A surface that mixes charged, polar and oily groups poses a chemical problem: a binder must cover the hydrophobic patches while finding partners for the polar atoms it shields from water. The site considered here, on a RAMA domain-containing protein from Alphaproteobacteria, is such a surface, and the binder is a 120-residue nanobody. All structures and effects on binding described below are computed, not measured in a laboratory.

Target sequence: MLRPGEVLTSVNGKAAKVRADGTLVADGVNGSIHQVGAALEGAPSCNGWTYWCFRRDGRVVPIDVLRQQLRAEMAERPG

Starting nanobody: QVQLQESGGGLVQAGGSLRLSCAASGRTDSIYEMAWFRQTPGKEREFVAAIDWDGGYTLYADSVKGRLTISRGNAKNTVSLQMNVLKPDDTAVYYCAAVSEGLVKPSYYWGQGTQVTVSS

Numbering runs sequentially along each chain, without an antibody scheme. At the start, the nanobody's CDR1 loop pairs Glu33 with the target's Arg67, CDR2 meets the region around target His34 and Trp49, and CDR3 reaches the target's N-terminus. CDR3 and the framework also cover a helical face bearing target Leu70, Arg71 and Met74. Each variant is built from and compared with the template, meaning the best design so far, and every mutation is in the nanobody.

The first variant combines Tyr32 to Arg, Val104 to Gly and Tyr108 to Phe, and is predicted to bind far worse. In the template, Tyr32 grazes target Leu70, Val104 rests on target Leu2 and Pro4, and Tyr108 lies against target Leu70 and Met74. Glycine removes a hydrophobic side chain and may loosen CDR3, but the variant has no reliable modelled pose, and the blame cannot be divided.

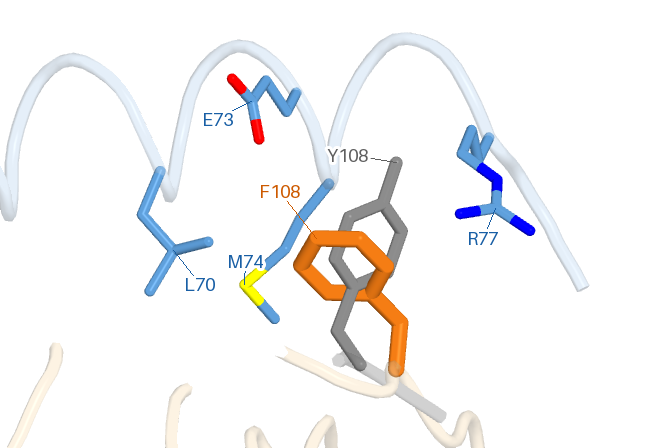
Tyr108 to Phe beside target Leu70 and Met74, with the old side chain gray, the new one orange and target residues blue. Dashes in these pictures mark polar contacts in a single prediction; the description keeps to bonds found in a majority of the models.

Asp52 to Ser, made alone in CDR2, is strongly disfavored by the calculation. Asp52 hydrogen bonds to target His34 and Trp49, and without it no dependable pose emerges. A carboxylate can accept bonds from both rings at once, which the shorter, neutral serine probably cannot.

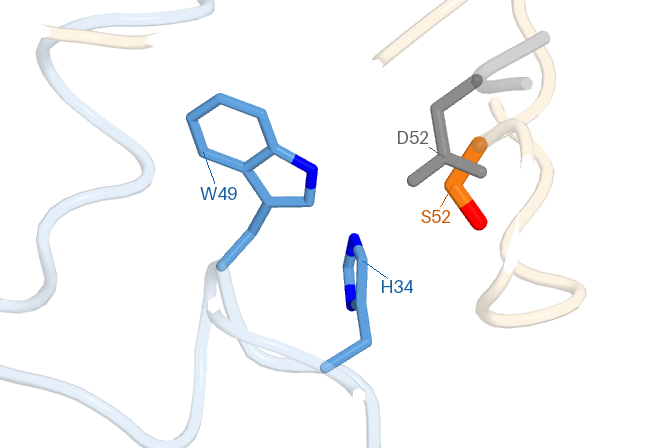
Asp52 to Ser with target His34 and Trp49.

With Asp54 to Tyr, Tyr57 to Gln and Leu103 to Met, the nanobody ranks worse. Asp54 normally hydrogen bonds to target Ser32 and touches His34. Tyr57 packs against target His34, Cys46 and Asn47, bonding to the backbone of the latter two. Leu103 contacts target Leu2, Ile33 and Trp49 and makes a backbone hydrogen bond with Leu2. The new pose is too uncertain to show which disturbance matters.

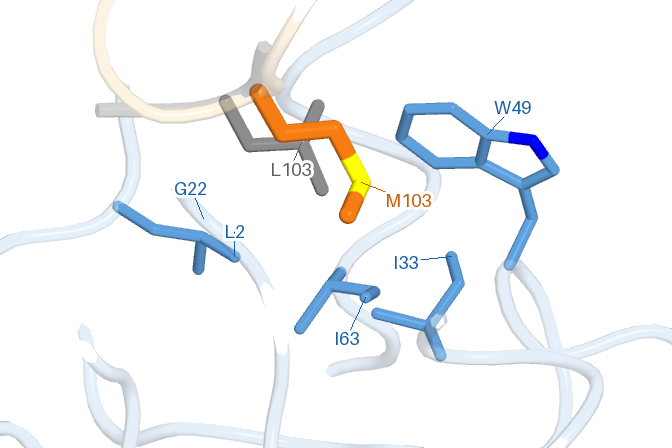
Leu103 to Met among target Leu2, Ile33 and Trp49.

Pairing Asp52 to Leu with Tyr57 to Phe gives a much poorer predicted binder. Both mutations strip hydrogen-bonding groups from CDR2: the carboxylate that serves target His34 and Trp49, and the tyrosine hydroxyl. This is a plausible cause, although the variant cannot be placed with confidence.

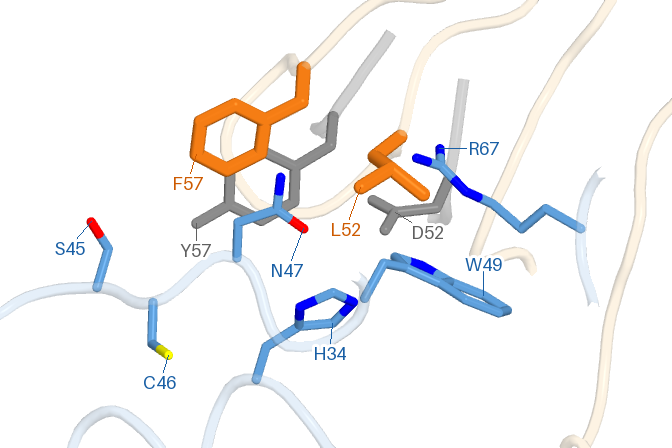
Tyr57 to Phe and Asp52 to Leu near target His34, Cys46, Asn47 and Trp49.

A variant carrying Tyr57 to Asn and Val104 to Tyr is predicted to bind more weakly. Asparagine lacks the reach and flat surface that Tyr57 offers target Cys46 and Asn47, while tyrosine adds bulk beside target Leu2 and Pro4. With no trustworthy pose, either could be responsible.

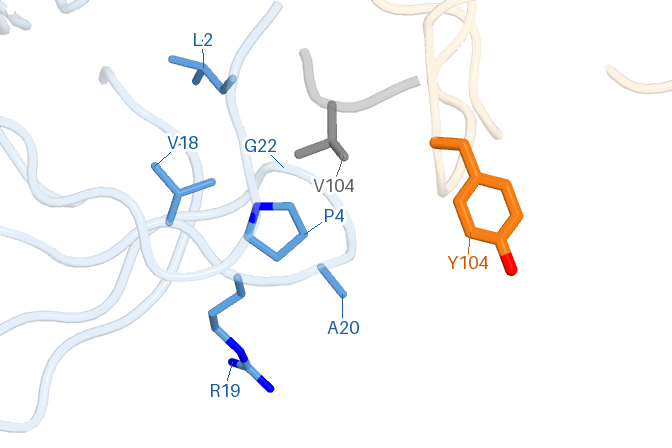
Val104 to Tyr, laid onto the template's pose, near target Leu2 and Pro4.

Glu101 to Tyr together with Val104 to Phe ranks about the same as the template. Glu101 only brushes target Asp21, and its replacement finds no steady partner. Phe104 keeps the contacts with target Leu2 and Pro4 and adds Arg3, so a ring can fit here. Further contacts appear, including a salt bridge from the nanobody's Glu33 to target Arg71, but they bring no net gain, and the template stays.

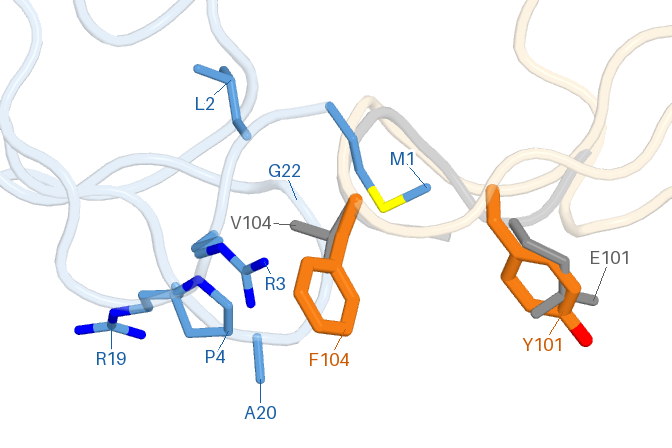
Val104 to Phe and Glu101 to Tyr, with target Leu2, Arg3, Pro4 and Arg19.

The combination of Glu33 to Asp, Asp52 to Leu and Tyr108 to Val ranks far worse. It shortens the acid that reaches target Arg67, removes the carboxylate at target His34 and Trp49, and shrinks the cover over target Leu70 and Met74. No convincing pose results, and the loss of Asp52 might suffice to explain that.

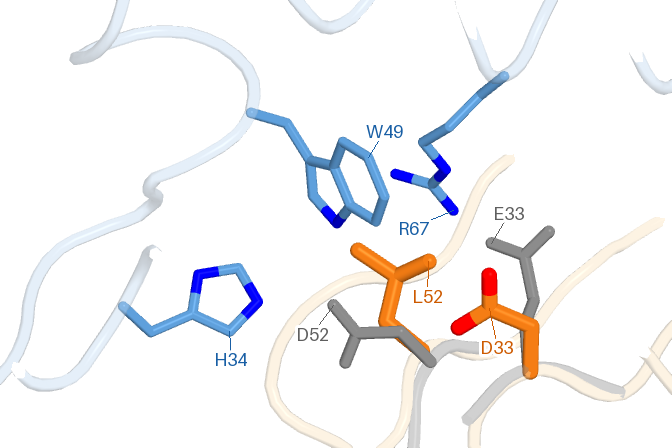
Asp52 to Leu and Glu33 to Asp, laid onto the template's pose, with target His34, Trp49 and Arg67.

Asp52 to Val with Gly55 to Gln is likewise predicted to bind far worse, again without a settled pose. Gly55 has little contact with target His34 to lose, whereas valine cannot replace either hydrogen bond of Asp52. Every replacement at position 52 fits the inference that the carboxylate is needed.

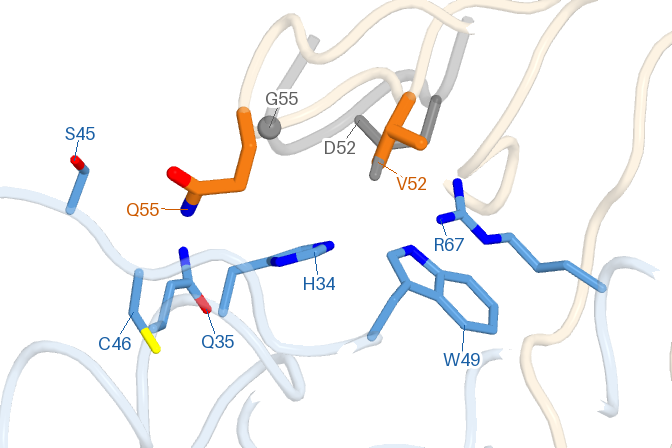
Asp52 to Val and Gly55 to Gln near target His34, Gln35 and Trp49.

Asp54 to Glu and Gly55 to Val together are predicted to bind far more tightly. Glu54 preserves the hydrogen bond to target Ser32 and the contact with His34. Val55 packs against that histidine where glycine hardly reached it, and the nanobody's Asp52 now packs there too. Enclosing the ring while keeping its polar partner probably helps, although the two mutations are not tested apart. This variant becomes the template.

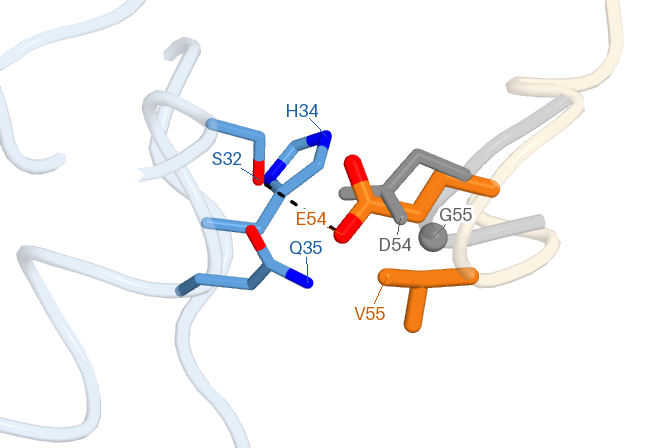
Asp54 to Glu and Gly55 to Val with target Ser32, His34 and Gln35.

Gly102 to Asn, a single mutation in CDR3, makes a better predicted binder. Glycine scarcely meets target Asp21, but asparagine packs against it. A small amide seems well suited to this polar loop, and Asn102 is carried into the template.

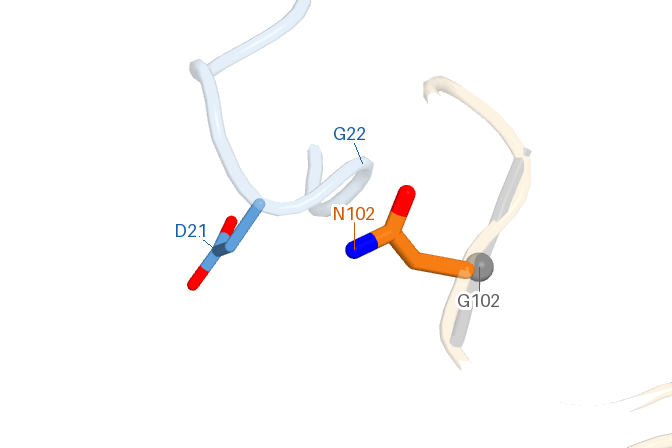
Gly102 to Asn beside target Asp21 and Gly22.

Introducing Tyr57 to Pro, Asn102 to Tyr and Tyr108 to His makes the design rank far worse. Of the target contacts at position 57, proline keeps only Asn47 and makes no hydrogen bonds. Tyr102 leaves target Asp21 for Gly22 and Trp49, and His108 retains target Met74 but not Leu70. Gains elsewhere, including a bond from framework Trp110 to the backbone of target Pro78, apparently cannot compensate.

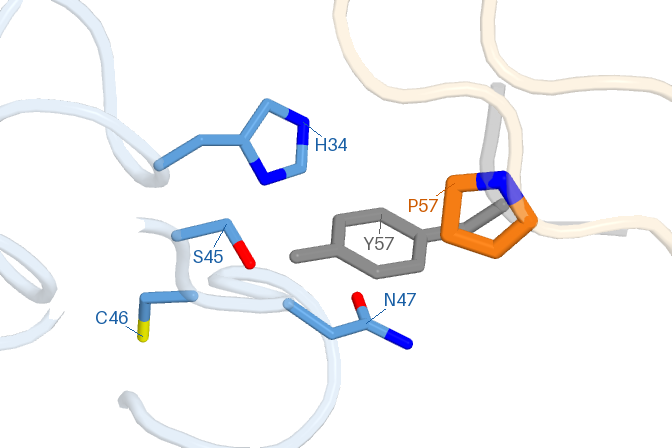
Tyr57 to Pro with target His34, Cys46 and Asn47.

The calculation also strongly disfavors Glu33 to Gly, Tyr57 to Ile and Asn102 to Gln in combination. These remove the salt bridge to target Arg67, take away the ring beside target Cys46 and Asn47, and lengthen the amide at target Asp21. The pose is unreliable, so their separate effects remain unknown.

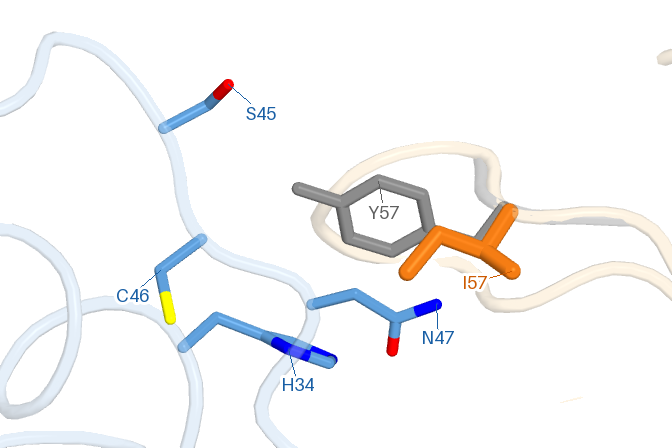
Tyr57 to Ile, laid onto the template's pose, near target His34, Cys46 and Asn47.

Leu103 to Ile leaves predicted binding essentially unchanged. Isoleucine still touches target Leu2 and Trp49, but loses target Ile33 and the backbone bond to Leu2. Meanwhile the nanobody's Arg45 gains target Ala75, and Asn102 gains target Gly22. Leucine's exact shape appears dispensable, though the template keeps it.

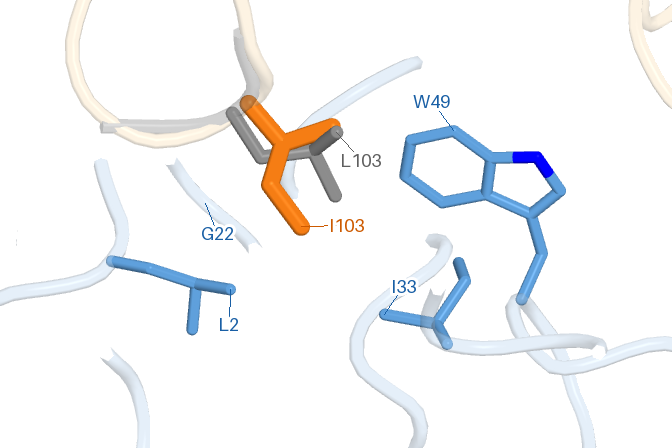
Leu103 to Ile among target Leu2, Ile33 and Trp49.

A variant with Leu59 to Thr, Leu103 to Ala and Tyr108 to His ranks better. Position 59 stays at the fringe, near target Arg71. Ala103 gives up target Ile33 but keeps Leu2, Trp49 and the backbone bond, while His108 touches only target Met74. The nanobody's Glu33 adds a salt bridge to target Arg71, and Tyr57 trades its backbone bonds and His34 contact for a hydrogen bond to target Ser45. These shifts do not clearly explain the gain, and His108 has also appeared in a much poorer predicted binder, so no single mutation earns the credit. All three enter the template.

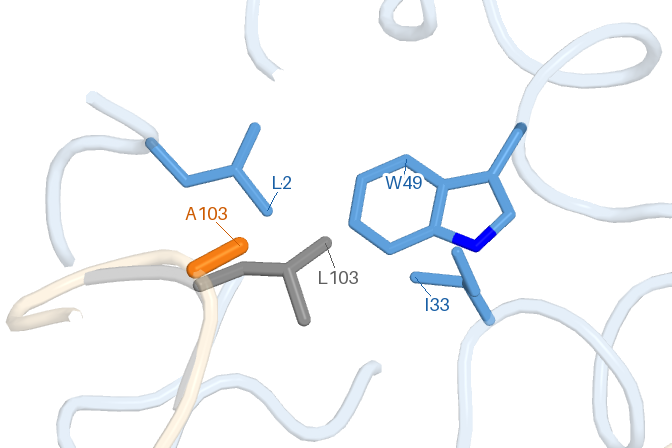
Leu103 to Ala with target Leu2, Ile33 and Trp49.

Asn102 to Tyr, now made alone, is predicted to bind worse. In this template Asn102 hydrogen bonds to the backbone of target Asp21 and packs against Asp21 and Gly22. Tyrosine holds no steady contact, and neighboring Ala103 loses its packing with target Leu2. The ring is probably too large to sit where the amide does.

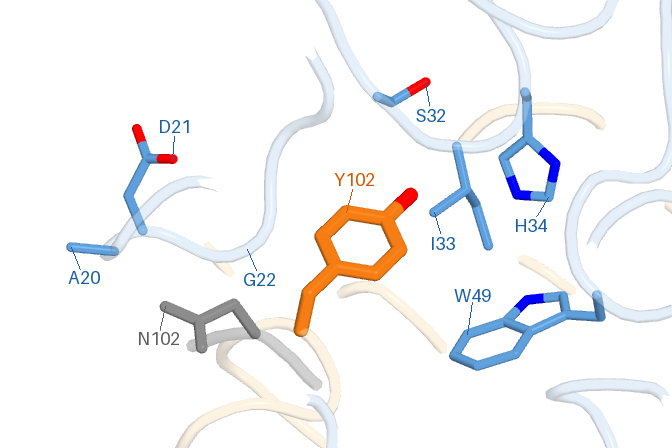
Asn102 to Tyr near target Asp21, Gly22 and Trp49.

Tyr32 to Val, Glu33 to Asp and Tyr57 to Glu together yield a poorer predicted binder. Val32 loses the contact that tyrosine now makes with target Trp49, and Asp33 reaches target Arg71 but no longer Arg67. Glu57 picks up Arg67 and keeps target Asn47, yet abandons Ser45 and Cys46. The new salt bridge does not seem to repay these losses, and the template stands.

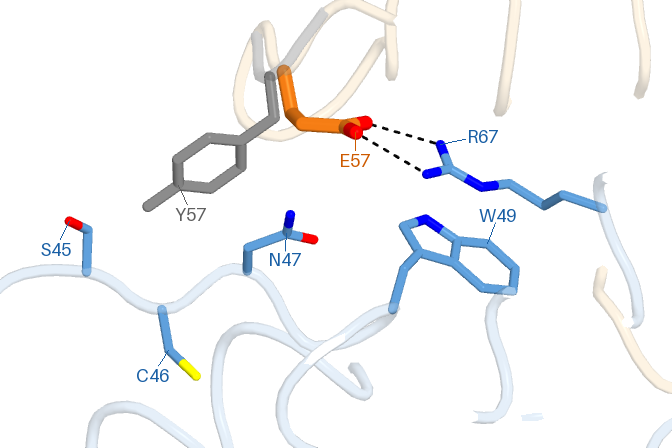
Tyr57 to Glu with target Ser45, Cys46, Asn47 and Arg67.

The best design overall therefore carries Asp54 to Glu, Gly55 to Val, Leu59 to Thr, Gly102 to Asn, Leu103 to Ala and Tyr108 to His. It is predicted to bind far better than the starting nanobody, with a confidently modelled interface.

Final nanobody: QVQLQESGGGLVQAGGSLRLSCAASGRTDSIYEMAWFRQTPGKEREFVAAIDWEVGYTTYADSVKGRLTISRGNAKNTVSLQMNVLKPDDTAVYYCAAVSENAVKPSHYWGQGTQVTVSS

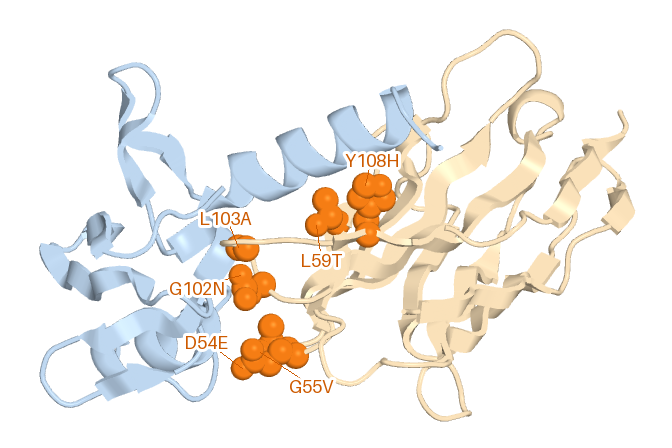
The final complex, with the target pale blue, the nanobody pale orange and side chains that differ from the start as orange spheres.

Against this target, the predictions favor a carboxylate at nanobody position 52 bonded to target His34 and Trp49, with Glu54 and Val55 packed around the histidine. They favor a small amide at 102 beside target Asp21. They also support keeping Glu33 for target Arg67 and Arg71, and Tyr57 for target Ser45, Cys46 and Asn47, although these two are only ever changed alongside other mutations. Nonpolar contacts complete the modelled interface: Val104 and Pro106 cover the target's N-terminus, while Phe37, Phe47, Val99 and Trp110 cover its helical face. Position 103 accepts aliphatic side chains of different sizes, and 108 can hold tyrosine or histidine against target Met74. The changes to avoid, by these calculations, are removing the carboxylate at 52, placing a bulky ring at 102 and, less certainly, giving up the tyrosine at 57.